# Side-chain swaps in a minibinder against ribosome-binding factor A

The target is ribosome-binding factor A from Planctomycetota.

Target sequence: MTRRLEKVKGLIEQEISKVILYKLQDPRINLAATLTRVEPSPDLRMAKVFVSIKGDESTQKDILYALRHAKGYIQSEIASHLQLKNTPSLTFYLDEGKRKVGMSWN

Starting binder sequence: QLSEKSQIRYFIKFNRMIFEGASASSLLALIRSFANGEELEDDEEFEEGELSSEEELELKRAFFKALQ

Modelled complex:
Amino acid sequence: MTRRLEKVKGLIEQEISKVILYKLQDPRINLAATLTRVEPSPDLRMAKVFVSIKGDESTQKDILYALRHAKGYIQSEIASHLQLKNTPSLTFYLDEGKRKVGMSWN
Amino acid sequence: QLSEKSQIRYFIKFNRMIFEGASASSLLALIRSFANGEELEDDEEFEEGELSSEEELELKRAFFKALQ
């Protein structure tokens, strides 16, 4: 991963963490969701954001919906900080992570 | 006492430790350092261990309590 890509990845992680900690103020998100990784595309036009969410399927869908609803706000904050010509478009994915019972890292 | 930047760095480290399989004792040590206003050492090693869903939730609650 190039230095520019790593910088953008770090800034995306920082801004999403800021939103989770201070802006959304939804205890379901704050307590249930763990930001696990960010994968920006090489051209910086897109970034995959992976979130581990504890709870049943209904809870996971509700929290993912809340994050997707905040997408525009998050992207606006990132654009303001990064001063990029193009703001990466964020897509949120459920990440099972290493903690899930029976999961293999193949 | 800690700056907003430092609080965010603690949160990122906390999340990364959970994802990478840190033990409950390692996560508690991070939370204690956070609550005490200590500077974060980014390259510190942590002990790996099993973490139940109940333990993870309790640790998250402790982290957010220290944030307030």

Every structure and outcome below is computed, and none comes from a binding experiment.

## 1. F19N and L51F

The F19N/L51F variant is predicted to engage the target less strongly than the baseline, the best design so far and here the starting binder. The swaps make a helix 1 side chain polar and a loop side chain aromatic. Neither design docks reliably, so contacts offer no explanation, and the baseline stands.

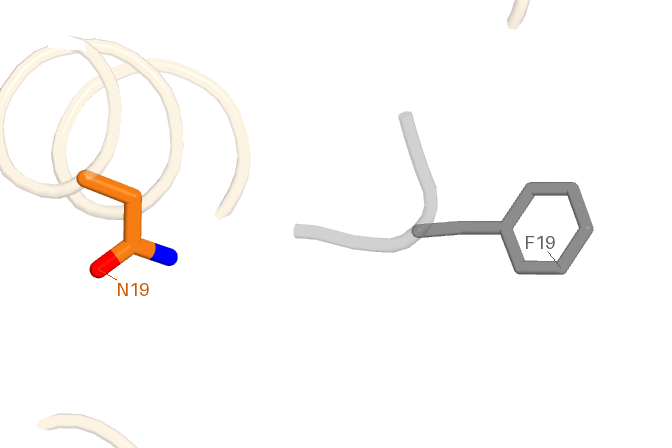
F19N with the old binder superposed and no target residue near enough to draw; close-ups show old side chains in gray, new ones in orange and target residues in blue. Throughout, dashed lines are the polar contacts of just the one model drawn; some don't hold up in repeat predictions, and the text doesn't count them.

## 2. I12Y, L57N and F64Y

Following I12Y, L57N and F64Y, the modelled complex is less stable. Each swap adds a polar group at a hydrophobic position in binder helix 1 or 3. The binding mode stays unresolved, and the swaps are dropped.

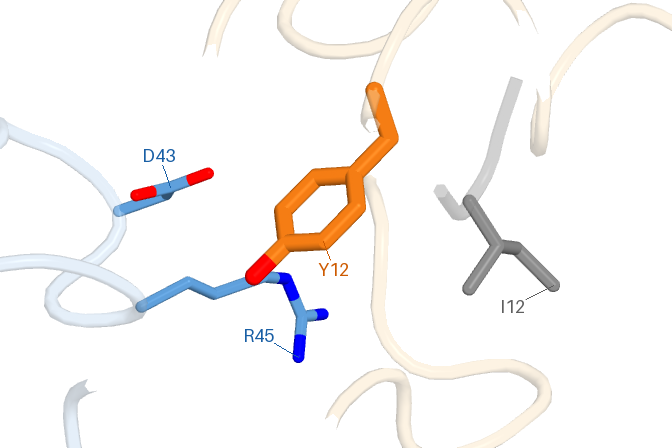
I12Y near target D43 and R45, with the old binder superposed.

## 3. F11L, K60R and L67F

If the binder takes on F11L, K60R and L67F, its predicted engagement is impaired. These helical swaps alter shape while conserving hydrophobicity or charge. Again there are no dependable contacts to compare, and the starting binder remains the baseline.

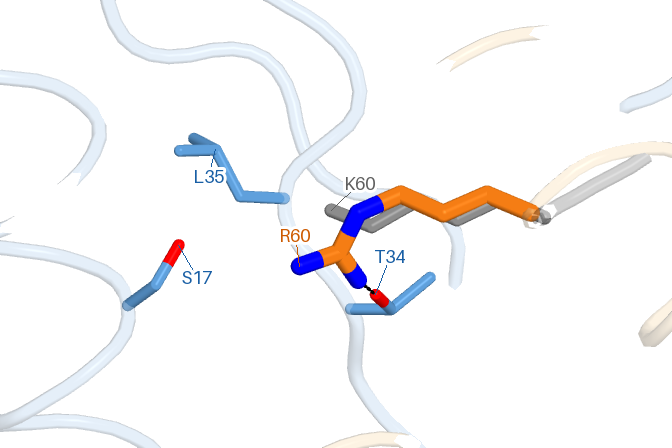
K60R near target S17, T34 and L35, with the old binder superposed.

## 4. E4Q, F19S and E20R

Adding E4Q, F19S and E20R to helix 1 is predicted to make binding tighter. The binder now settles into a defined position, with Q4 against target Y22 and S19 against target T36, while R20 finds no consistent partner. A small polar serine may suit the threonine better than a bulky ring does, although the swaps cannot be credited separately. All three enter the baseline.

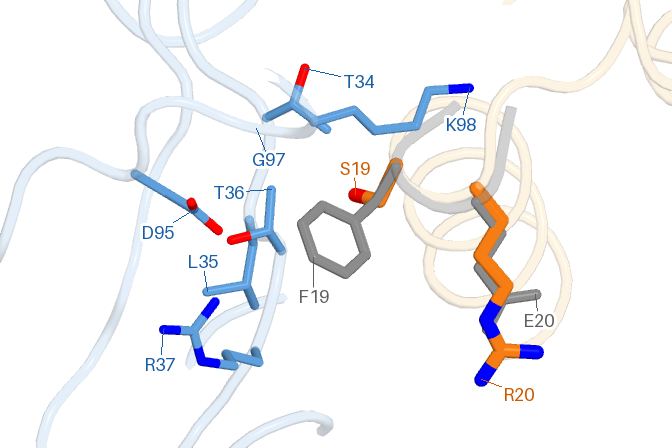
F19S and E20R with target T34, L35, T36, R37, D95, G97 and K98.

## 5. I8S and R61E

I8S with R61E leaves the predicted hold on the target much looser. In the baseline, binder I8 lies against target Q14, K18 and Y22, whereas R61 in helix 3 only grazes target L31. The variant has no reliable docking and is discarded. Serine probably cannot replace isoleucine's nonpolar surface, though the charge reversal may also contribute.

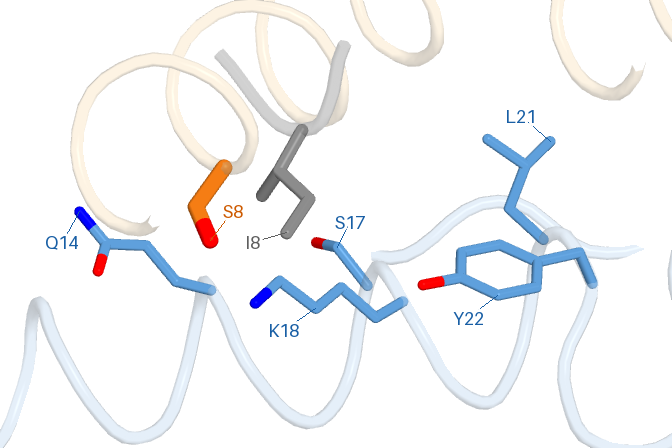
I8S with target Q14, S17, K18, L21 and Y22.

## 6. K60Q and R61L

With K60Q and R61L, computed affinity falls sharply. Binder K60, in helix 3, rests on target L31 and hydrogen-bonds to T34 and to the backbone of L31 and A33. Shorter, neutral glutamine may be unable to sustain this network, while R61 has only its marginal contact to lose. The complex becomes ill-defined, and neither swap is kept.

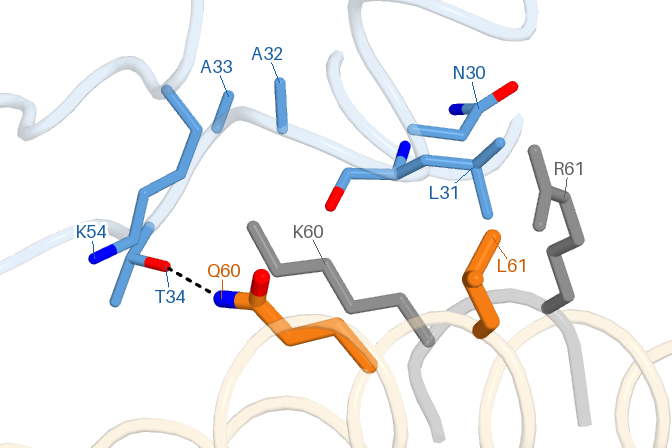
K60Q and R61L with target N30, L31, A32, A33, T34 and K54.

## 7. G21E, S53T and K60L

The G21E/S53T/K60L variant is predicted to engage the target far less strongly. Binder G21, in a loop, has no lasting contact, and S53 in helix 3 just brushes target K54. Leucine cannot donate the side-chain hydrogen bonds of K60, a plausible reason why the docking becomes uncertain, although losing a flexible glycine could also matter. The baseline is unchanged.

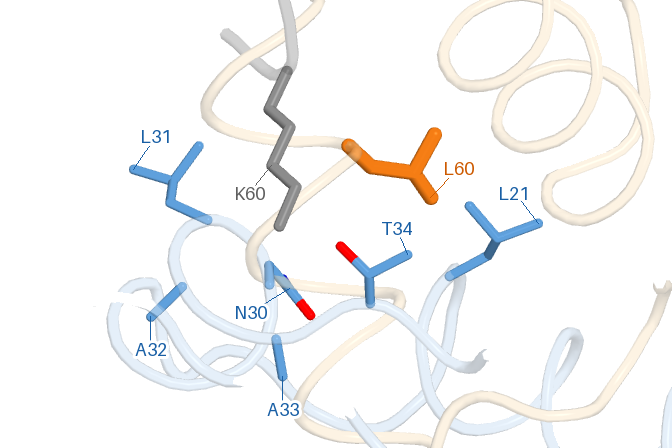
K60L with target L21, N30, L31, A32, A33 and T34, the variant superposed on the earlier design.

## 8. R16N, I18N and E56Q

Following R16N, I18N and E56Q, the modelled complex is much less stable. In the baseline, binder R16 skims target E13, I18 sits on target T34, and E56 forms a salt bridge with target K54. The swaps replace two charges and a hydrophobic side chain with amides, and no clear binding mode survives. The cause cannot be narrowed to one swap, and all are dropped.

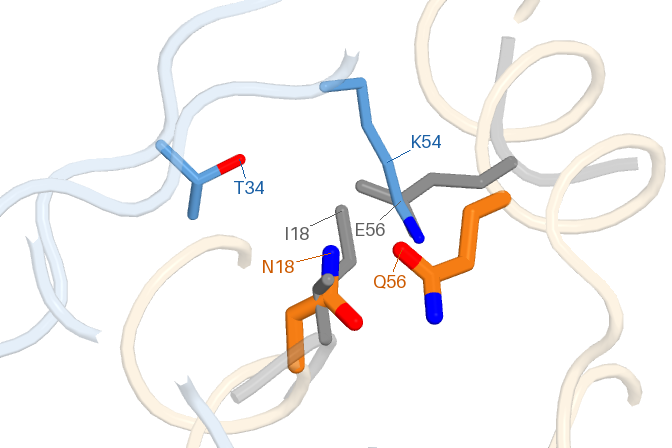
E56Q and I18N with target T34 and K54.

## 9. Q4I, S53W and R61M

If the binder takes on Q4I, S53W and R61M, its engagement is expected to suffer. Binder Q4 lies against target Y22, while S53 and R61 lightly touch target K54 and L31, respectively. Making these peripheral sites hydrophobic yields no dependable new contacts, and the variant is set aside.

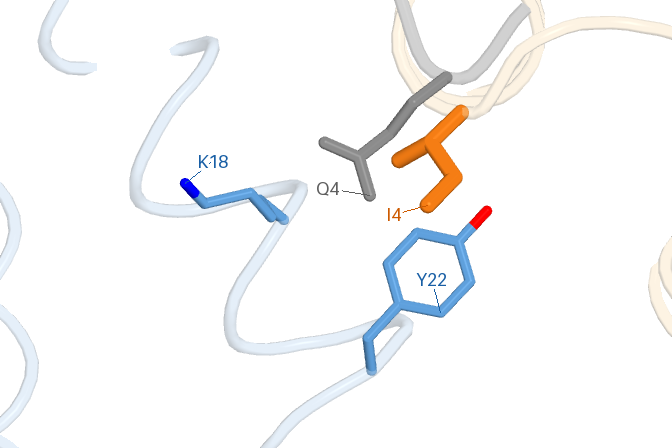
Q4I with target K18 and Y22.

## 10. E56D and L67F

Adding E56D and L67F is predicted to make binding weaker. Aspartate keeps the charge that binder E56 pairs with target K54, but shortens its reach. Phenylalanine adds bulk where binder L67, at the end of helix 3, grazes target L21 and Y22. Either could account for the uncertain docking, and the baseline stands.

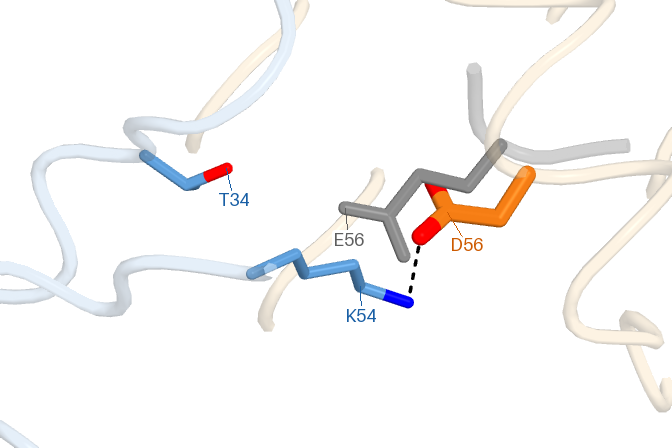
E56D with target T34 and K54.

## 11. L67T

L67T leaves the predicted hold about as it was. Threonine keeps the light contact with target L21 and loses the one with Y22, suggesting that leucine contributes little here in this baseline. The swap is not carried forward.

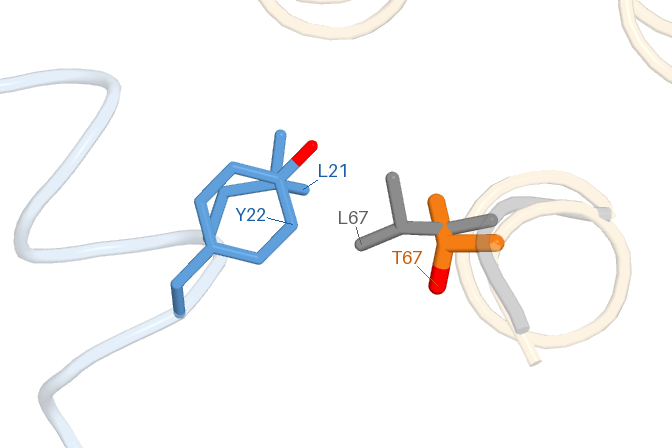
L67T with target L21 and Y22.

## 12. Q7K and E56L

With Q7K and E56L, computed affinity rises sharply. The hydrogen bond from binder Q7, in helix 1, to target Y22 gives way to a faint contact. L56 still lies against target K54 but has no salt bridge, and binder I8 loses its contact with target Q14. These losses do not explain the gain, although leucine may suit the lysine's aliphatic stem and stabilize helix 3. Both swaps join the baseline.

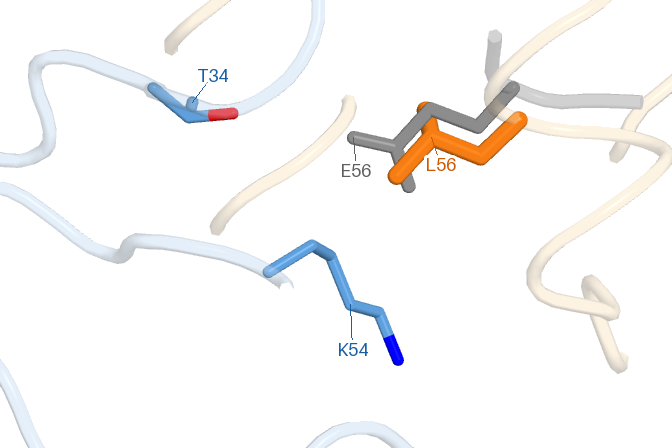
E56L with target T34 and K54.

## 13. E48I

The E48I variant is predicted to engage the target more strongly than the baseline. This binder loop position makes no persistent target contact before or after the swap. The benefit may be indirect, through loop conformation or reduced negative charge. I48 is retained.

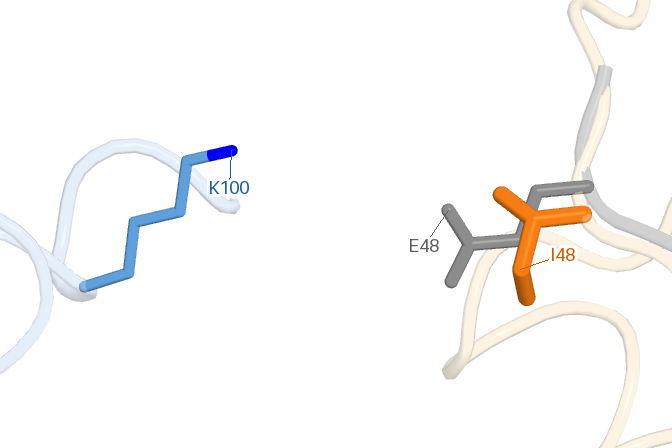
E48I with target K100.

## 14. K7F, N15I and F64Y

Following K7F, N15I and F64Y, the modelled complex is far less stable. Binder K7 only brushes target Y22, but N15 in helix 1 sits against target T34 and L35, and F64 in helix 3 against target L21 and N30. Replacing an amide with a branched hydrocarbon, or adding a hydroxyl to the ring, may disturb these closer fits. The docking is no longer reliable, and the swaps are dropped.

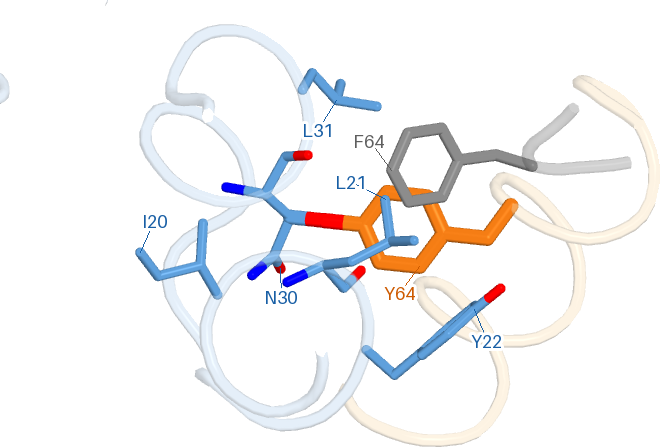
F64Y with target I20, L21, Y22, N30 and L31.

## 15. I12E, S19G and F64L

If the binder takes on I12E, S19G and F64L, its predicted engagement is severely impaired. Binder I12 lies against target E13 and Q14, so glutamate there may be repelled by E13. Glycine removes the side chain that meets target T36, and leucine offers target L21 and N30 less surface than F64 does. Any of these could explain the unresolved complex, and the baseline stays.

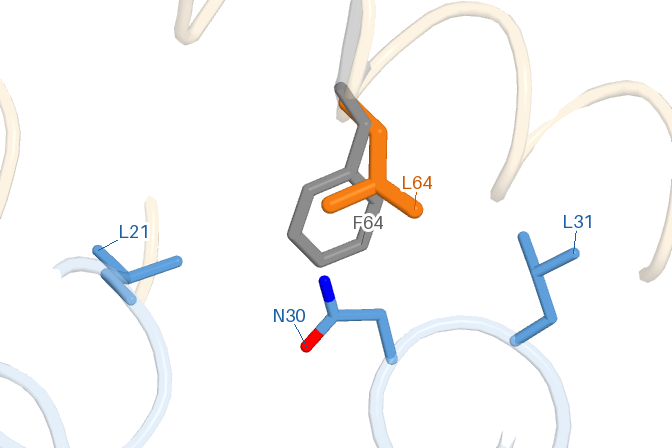
F64L with target L21, N30 and L31, the variant superposed on the earlier design.

## 16. K5E, F34L and S53D

Adding K5E, F34L and S53D is predicted to make binding tighter. Binder positions 5 and 34, in helices 1 and 2, have no regular target contact in either design. Where S53 only grazed target K54, D53 lies against it and forms a salt bridge. This charge pair is the likeliest source of the gain, though it is not tested alone. All three swaps are carried forward.

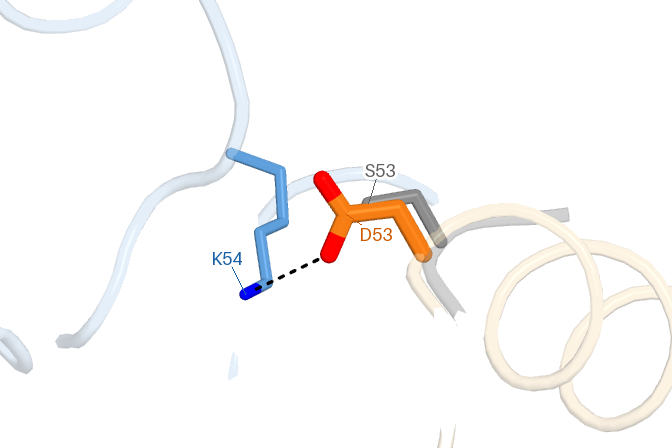
S53D with target K54.

## 17. R16E and S19K

R16E with S19K leaves the predicted hold much looser. In this baseline, binder R16 forms a salt bridge with target E13, and glutamate would set like charges together. Lysine may also be too long for the place S19 occupies against target T36. The variant lacks a clear binding mode and is discarded.

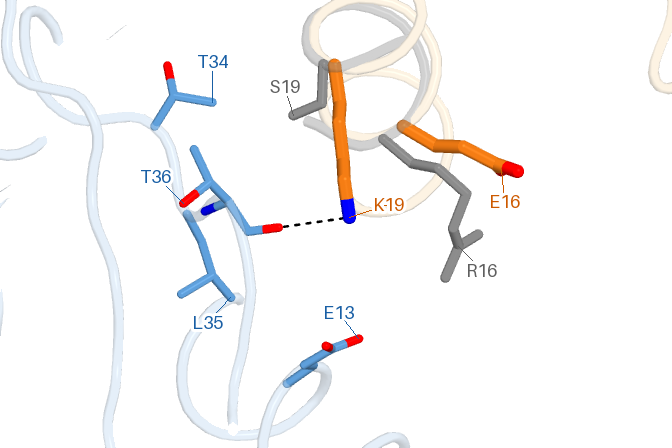
S19K and R16E with target E13, T34, L35 and T36.

## What the target wants from a binder

The best design is variant 16, which carries E4Q, K5E, Q7K, F19S, E20R, F34L, E48I, S53D and E56L. It has a well-defined modelled interface and is predicted to bind far better than the starting binder.

Final binder sequence: QLSQESKIRYFIKFNRMISRGASASSLLALIRSLANGEELEDDEEFEIGELSDEELLELKRAFFKALQ

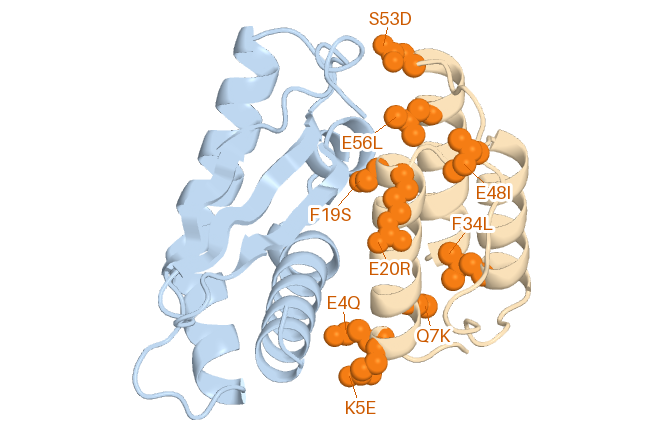
The final complex, with the target in pale blue, the binder in pale orange and side chains that differ from the start as orange spheres.

The predictions favor a binder that covers the target's E13–Y22 helical surface with mostly hydrophobic side chains from helix 1. Binder I8 meets target K18 and Y22, F11 meets S17, I20 and L21, and I12 meets E13 and Q14, with binder Q4 resting on Y22. From helix 3, binder L57 covers target L31, F64 covers L21 and N30, and the more tolerant L67 adjoins L21.

Along the target's A33–T36 strand, the models favor well-placed hydrogen-bond donors. Binder N15 bonds to the backbone of target L35, and binder K60 to target T34 and the backbone of N30 and A33. Hydrophobic I18 and small S19 of the binder fit against target T34 and T36, respectively. Opposite charges complete the interface, pairing binder R16 with target E13 and binder D53 with target K54.

The predictions argue against replacing binder K60 or N15, making I8 or I18 polar, altering F64, putting glycine or lysine at position 19, and placing acids opposite target E13. These cautions are inferred from grouped swaps, so the cost of each alone is unknown.